# Swapping side chains on a nanobody against a bacterial dehydratase

The target is 4a-hydroxytetrahydrobiopterin dehydratase from an Actinomycetes bacterium.

Target sequence: MSSAAPLSHEVIDAALADSPWVRDGDVMTLTKTCGSFPESLGFVVAVGAIAESLDHHPDIAIAYTKVTLRVSTHDAGALTEKDLELAARVDKLA

Starting nanobody, numbered sequentially along the chain: QVQLQESGGGSVQPGGSLTLSCAASGYINDDYIVGWFRQAPGKENEGVAAINILKNKTTYADSVKGRFTISRDNAKDTVYLRMNSLKPEDTAIYYCASLEHNPRTGEYKEYWGQGTQVTVSS

The predicted pose of the binder on its target:
């Protein structure tokens, strides 16, 4: 399979229009405050399933009801369509 | 298959203007981003501007803000880059590229044009 190619910050920022994800340099970050600790664990499990299916995994931090996701494409040294695919799938979680 | 064709490149003097076009065909849906990139001799590819077609959101590199404008026509398959106040450092091959999102699978597909030369010299 071909490796993912770097995307420009301009393309990434345009793709993230109306998304809760934010770009800082070559990292995309999502912070979500859930209504309860079980909800935050459920969200983390759902994100994990998406990450496994894409073979592309964010860093996940959970502090009680606050979940922070950070993702980049390390072997490209940049953001790629893999990061956008993860973000788009996470955004569709109800 | 999506095909992209750039046009509008050429030579101008410093301070001049050009408008580049990126004509596309073959998109399956309206959820895509079109970006303009440039490569000057001996330099890496540099992002210039992008437009999210579905959400009508534009972005610009700092080096071109206030001088360049990205837009689309109402037929939605042509994207323009209007370049004003051109400088010698804007000399490069300009490429359009697009990133089409498949909302069913979550996949993004990338398409590239052939490039068009812009030369700014006295």
């Amino acid at each position: 399979m071909s490796s993912a190619a770097p995307l420009s910050h301009e393309v990434i920022d345009a793709a993230l229009a109306d998304s809760p994800w934010v770009r800082d340099g070559d990292v995309m970050t999502l912070t979500k405050t859930c209504g309860s600790f079980p909800e935050s664990l459920g969200f983390v499990v759902a994100v994990g399933a998406i990450a496994e299916s894409l073979d592309h995994h964010p860093d996940i931090a959970i502090a009680y009801t606050k979940v922070t996701l950070r993702v980049s494409t390390h072997d490209a040294g940049a953001l790629t369509e893999k990061d956008l695919e993860l973000a788009a799938r996470v955004d569709k979680l109800a | 298959q999506v095909q992209l064709q750039e046009s509008g490149g050429g030579s101008v003097q410093p301070g001049g203007s050009l408008t580049l076009s990126c004509a596309a065909s073959g998109y399956i849906n309206d959820d895509y981003i079109v970006g303009w990139f440039r490569q000057a001799p001996g330099k890496e590819n540099e992002g210039v501007a992008a437009i999210n077609i579905l959400k009508n959101k534009t972005t610009y590199a700092d080096s071109v803000k206030g001088r360049f404008t990205i837009s689309r026509d109402n037929a939605k398959d042509t994207v323009y880059l209007r370049m004003n106040s051109l400088k010698p450092e804007d000399t490069a091959i300009y490429y359009c590229a697009s990133l089409e999102h498949n909302p069913r699978t979550g996949e993004y597909k990338e398409y590239w044009g052939q490039g068009t030369q812009v030369t700014v010299s006295s």

Every structure and outcome here is a computed prediction, with nothing measured in a lab.

## Mutant 1: G106S + Y108L

With G106S + Y108L, predicted binding falls sharply from that of the starting design, which remains the running best. In the nanobody's CDR3 loop, G106 grazes target E85, while Y108 lies against target L84 and E85 and makes a backbone hydrogen bond to E85. The mutant has no reliable placement on the target. Losing tyrosine's broad ring may be costly, but the swaps cannot be judged separately.

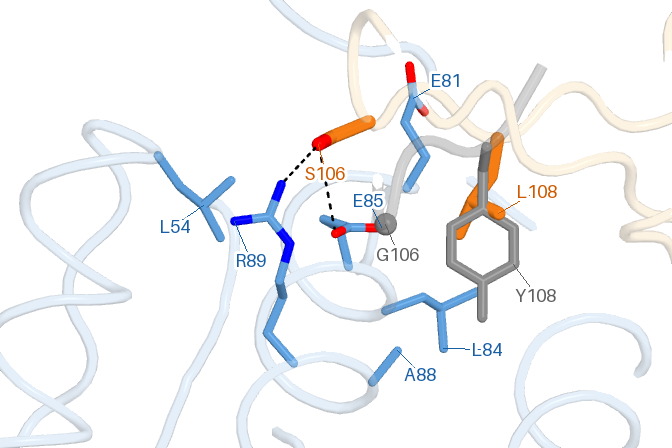
G106S and Y108L near target E81, L84, E85 and R89, with old side chains in gray, new ones in orange and target residues in blue. In every panel, a dashed line is a polar contact in that particular model; the description keeps to bonds found in a majority of the models.

## Mutant 2: L99I + G106S

For L99I + G106S, modelled binding goes down steeply. CDR3's L99 lightly touches a hydrophobic patch formed by target L7, V11 and L84, and after the swaps no convincing complex emerges. Isoleucine branches closer to the backbone and might fit differently, though such faint contacts do not explain so large a loss.

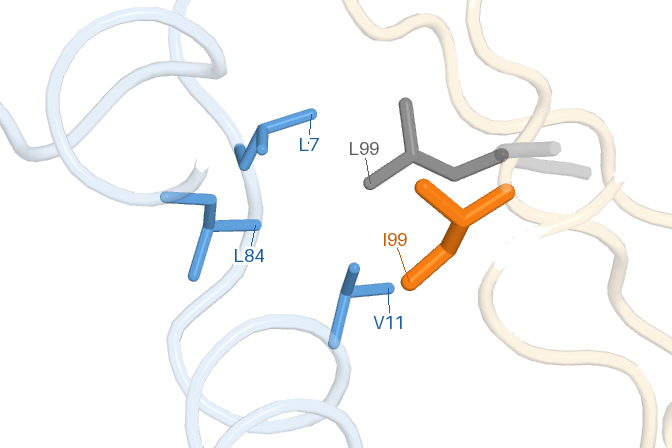
L99I beside target L7, V11 and L84.

## Mutant 3: I51W + T59D + L99R

The I51W + T59D + L99R mutant is predicted to bind far less strongly than the running best. In CDR2, I51 only brushes target A14, but T59 nestles against E10, D13 and A14 on a target helix and hydrogen-bonds to the E10 backbone. The mutant's placement is uncertain. Aspartate could be repelled by those acidic neighbors, although the bulky tryptophan or the charged arginine could also be responsible.

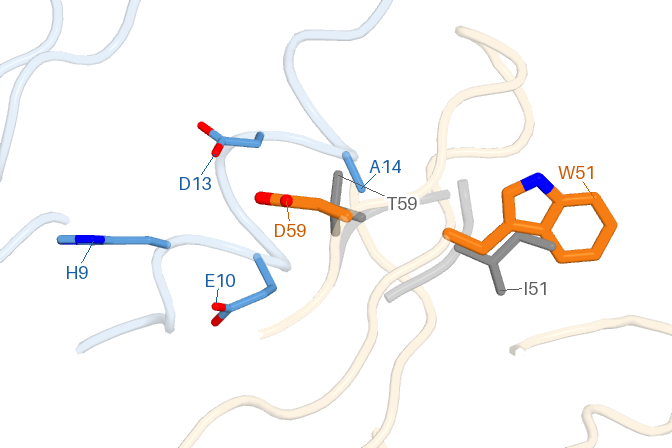
T59D and I51W overlaid on the running best's pose, near target E10, D13 and A14.

## Mutant 4: K55R + L99P + G106S

Under K55R + L99P + G106S, computed binding is badly impaired. K55 in CDR2 normally hydrogen-bonds to the backbone of target A17 and rests against A17 and D18. The mutant gives no dependable structure for comparison. Arginine keeps the charge, while proline could distort the base of CDR3, but no single swap can be blamed.

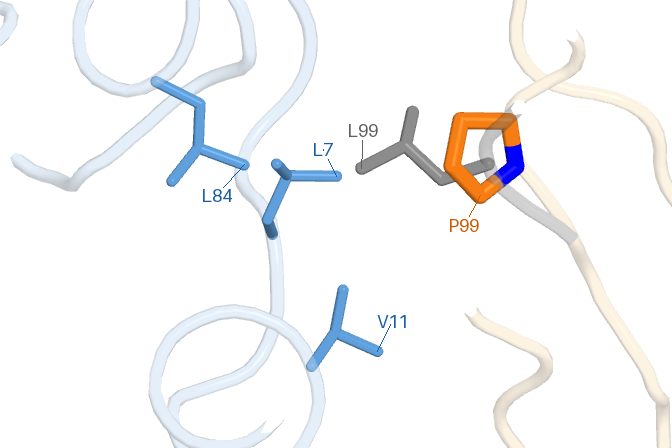
L99P overlaid on the running best's pose, beside target L7, V11 and L84.

## Mutant 5: I33F + T59K + H101M

What I33F + T59K + H101M produces is much weaker predicted binding. I33 in CDR1 covers target V11, A14 and A15, and H101 in CDR3 just reaches target A88. With the swaps, the nanobody finds no clear position. Larger side chains at its positions 33 and 59 may crowd the target helix.

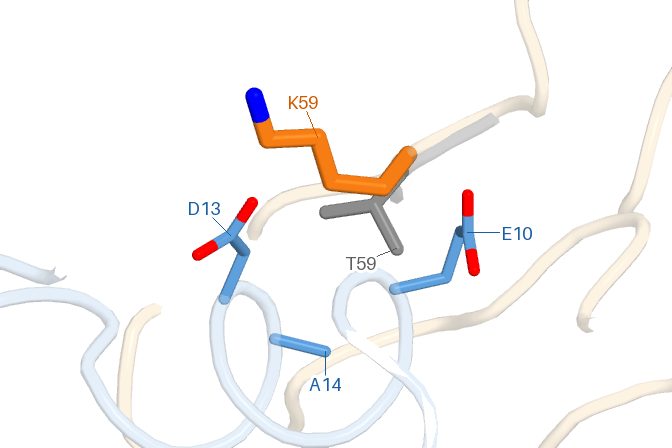
T59K overlaid on the running best's pose, against target E10, D13 and A14.

## Mutant 6: N52I + T59W

For N52I + T59W, expected binding is far lower. Like T59, CDR2's N52 hydrogen-bonds to the target backbone, in its case at A14. Isoleucine's side chain cannot make that bond, and tryptophan is much bigger than threonine. Either might explain why the mutant cannot be placed reliably.

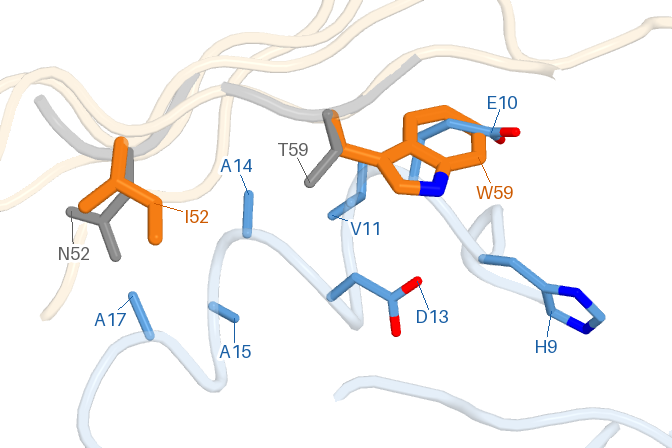
N52I and T59W overlaid on the running best's pose, along target E10, D13, A14 and A17.

## Mutant 7: N52L + Y108R

What happens to predicted binding with N52L + Y108R is that it plunges. Leucine removes the amide that bonds to target A14, and arginine replaces the ring lying on target L84 and E85. No trustworthy pose remains, perhaps because CDR2 and CDR3 are disturbed together.

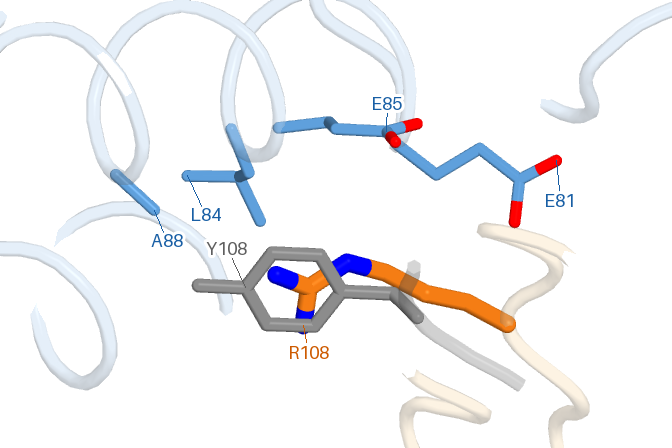
Y108R beside target E81, L84, E85 and A88.

## Mutant 8: I33V + H101F

With I33V + H101F, modelled binding goes down a long way. Valine trims the side chain covering target V11, A14 and A15, while phenylalanine offers target A88 a more hydrophobic ring. The mutant's position is unresolved, and the old contacts give no clear reason why such modest changes cost so much.

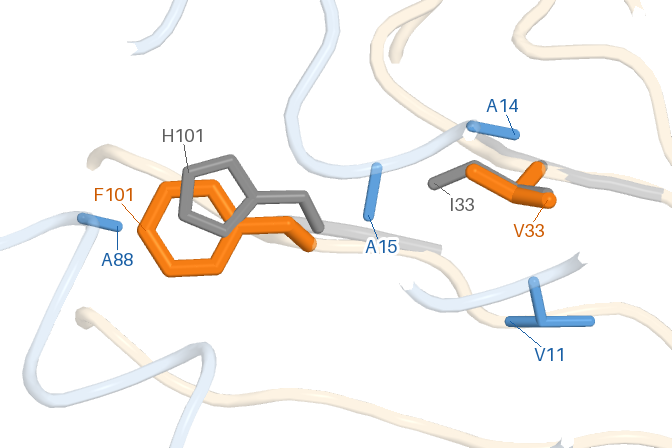
I33V and H101F overlaid on the running best's pose, with target V11, A14, A15 and A88.

## Mutant 9: N52E + T59S + Y108W

In the prediction, N52E + T59S + Y108W binds much less strongly than the running best. Glutamate cannot donate a hydrogen bond to target A14, serine offers target E10, D13 and A14 less surface, and tryptophan needs more room by target L84. Without a credible complex, any of these remains a possible cause.

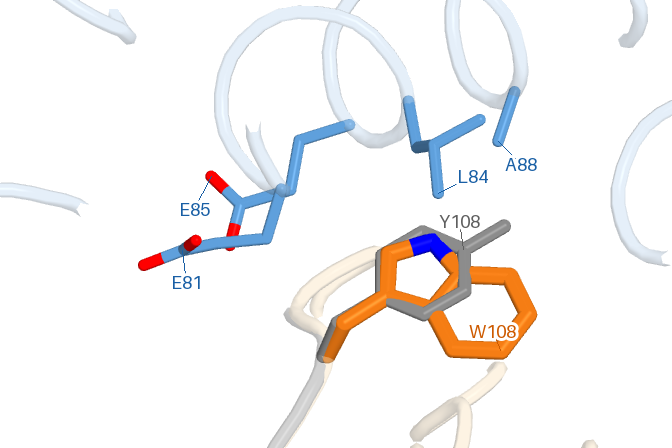
Y108W overlaid on the running best's pose, near target E81, L84, E85 and A88.

## Mutant 10: E107N + E110R

Predicted binding under E107N + E110R is improved. In CDR3, E110 sits near target E81, putting like charges close together. R110 instead forms a salt bridge with E81, lies along target A5 and L7, and hydrogen-bonds to the A5 backbone. Nanobody position 107 only skims target E85 before and after.

The contacts point to the charge reversal, though removing the acid at 107 may also suit this acidic surface. Both swaps carry forward into the new running best.

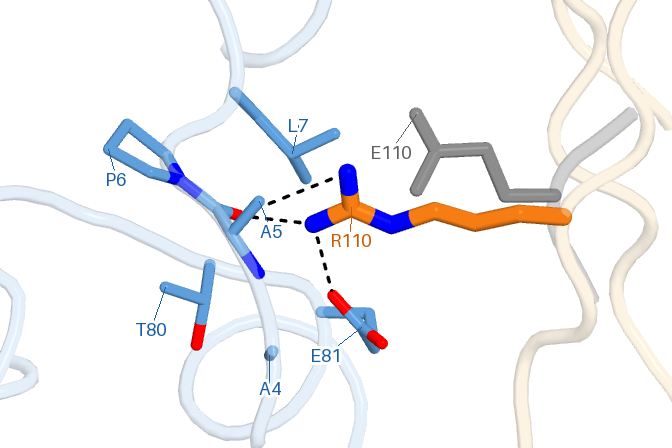
E110R among target A5, L7 and E81.

## Mutant 11: I51V + L99E

I51V + L99E produces far weaker computed binding. In the running best, I51 brushes target A14, and L99 sits at the edge of target L7, V11, E81 and L84. The mutant has no well-defined pose. A negative charge beside hydrophobic residues and another acid is a plausible cause, though valine may contribute.

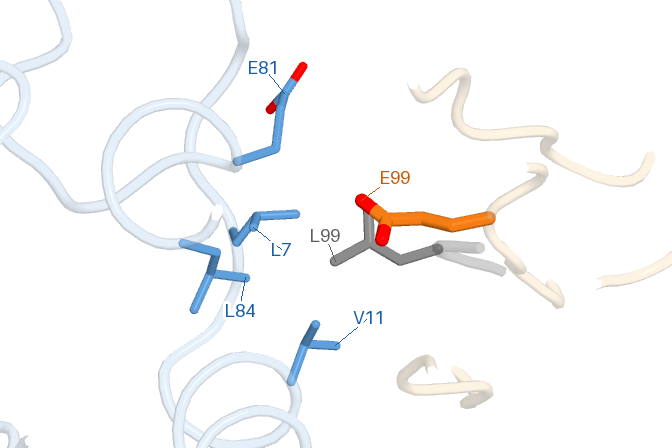
L99E overlaid on the running best's pose, near target L7, V11, E81 and L84.

## Mutant 12: N52D + N107R

For N52D + N107R, predicted binding is much lower. Aspartate has nearly the shape of N52 but lacks its hydrogen-bond donor, so the link to the backbone of target A14 is probably lost. N107 makes only glancing contact with target E85, but with the mutant's placement uncertain, an effect of arginine cannot be excluded.

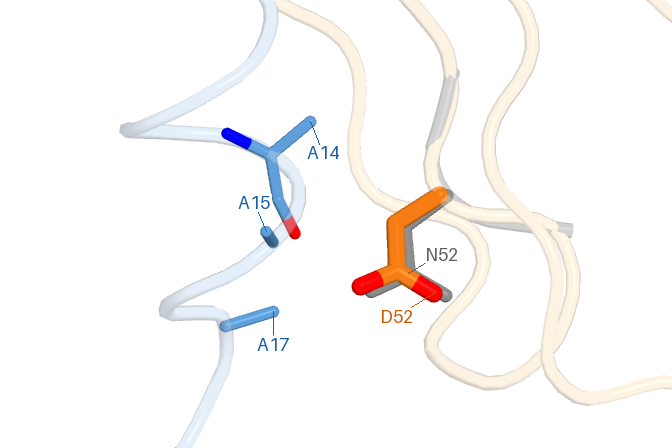
N52D overlaid on the running best's pose, beside target A14, A15 and A17.

## Mutant 13: I51Y + Y108R

With I51Y + Y108R, expected binding drops heavily. I51 hardly meets target A14, whereas Y108 in the running best spreads across target E81, L84 and E85. Arginine might seem suited to those acids, yet no reliable complex appears. The ring's packing may matter more than charge, or nanobody position 51 may not tolerate the bulk.

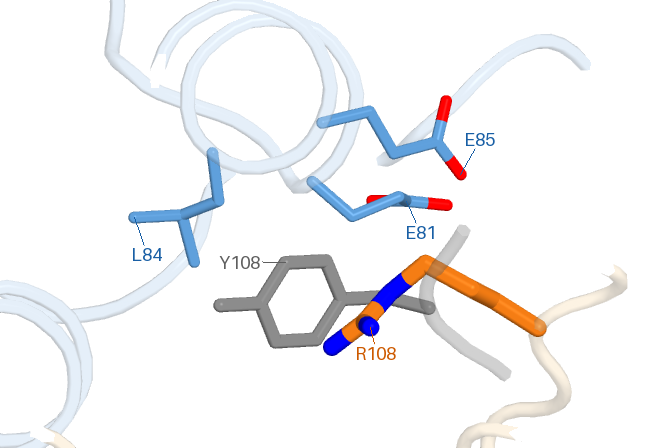
Y108R overlaid on the running best's pose, against target E81, L84 and E85.

## Mutant 14: I33V + H101F

When I33V + H101F is tried again, now on top of E107N + E110R, modelled binding goes up. V33 keeps isoleucine's contacts with target V11, A14 and A15, and F101 sits firmly against target A88, which histidine only grazes. Both swaps join the running best.

The same pair fares badly in mutant 8, so the background matters. Perhaps a better-anchored CDR3 lets the new ring settle onto the target.

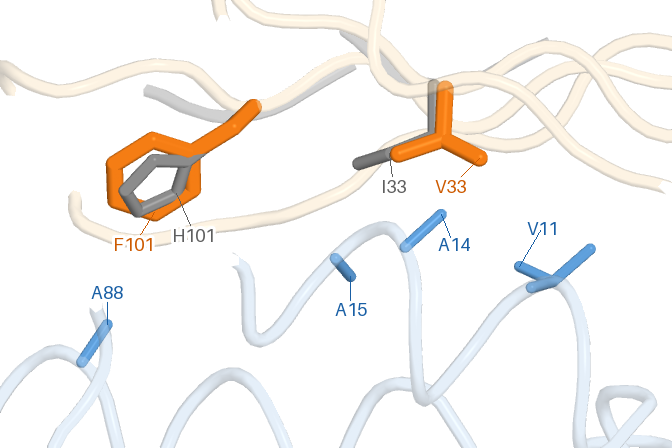
I33V and H101F with target V11, A14, A15 and A88.

## Mutant 15: L54K + K57R + G106L

The L54K + K57R + G106L mutant is predicted to bind more strongly than the running best. In CDR2, R57 keeps lysine's contact with target A17 and adds a salt bridge to target D18, while position 54 makes no lasting contact either way. Where G106 merely skims target E85 and R89, L106 leans on target R89 and K92, probably along their hydrocarbon stems, and makes a backbone hydrogen bond to R89.

Nearby, nanobody N107 settles against target E85, while P103 loses a backbone hydrogen bond to target K92. The gain could come from either loop, and all three swaps carry forward.

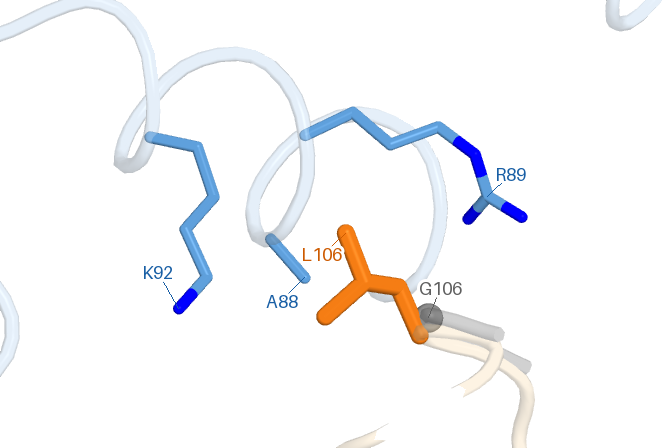
G106L beside target A88, R89 and K92.

## Mutant 16: N52L + R57G

Under N52L + R57G, predicted binding is severely impaired. Neither new residue keeps steady contact, so the hydrogen bond to target A14 and the salt bridge to target D18 disappear. The nanobody shifts, with K55 letting go of target A17 and T59 leaving target A14. This suggests that CDR2's contacts support one another. The running best is unchanged.

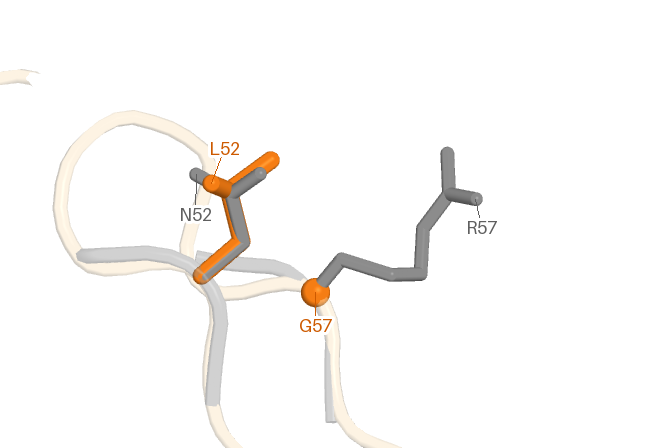
N52L and R57G with the previous nanobody overlaid on the new pose, and no target residue near enough to draw.

## The final design

The overall best is mutant 15, which carries I33V + L54K + K57R + H101F + G106L + E107N + E110R. Its interface is confidently modelled, and its predicted binding is far better than the starting design's.

Final sequence: QVQLQESGGGSVQPGGSLTLSCAASGYINDDYVVGWFRQAPGKENEGVAAINIKKNRTTYADSVKGRFTISRDNAKDTVYLRMNSLKPEDTAIYYCASLEFNPRTLNYKRYWGQGTQVTVSS

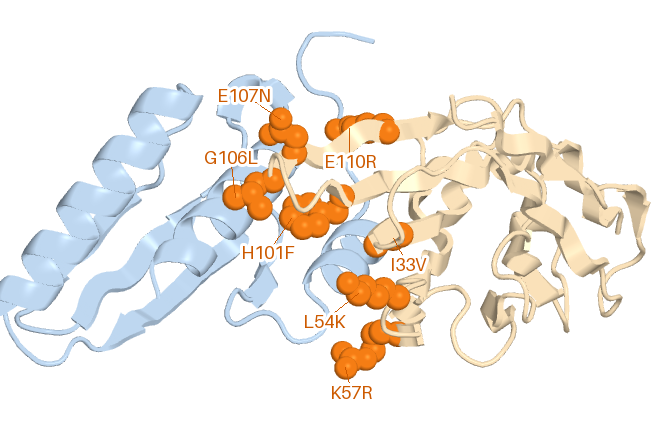
The final complex, with the target in pale blue, the nanobody in pale orange and the side chains that differ from the start as orange spheres.

## What this target wants from a binder

Along target E10 to D18, the predictions favor close packing and hydrogen bonds to the backbone. On the nanobody, that means a compact hydrophobic side chain at 33, asparagine at 52, lysine at 55 and threonine at 59, with arginine at 57 reaching target D18. Nanobody A50 and A61 complete the contact around target E10.

Along target E81 to K92, they favor a CDR3 with aromatic rings at 101 and 108, leucine at 106, neutral asparagine at 107, and arginine at 110 to pair with target E81.

The predictions argue against acids facing the target's acids, replacing nanobody N52, T59 or Y108, and disturbing its I51 or L99, light as their contacts are. Every mutant combines swaps, so these preferences are inferences, and a pair that lowers predicted binding in one background can raise it in another.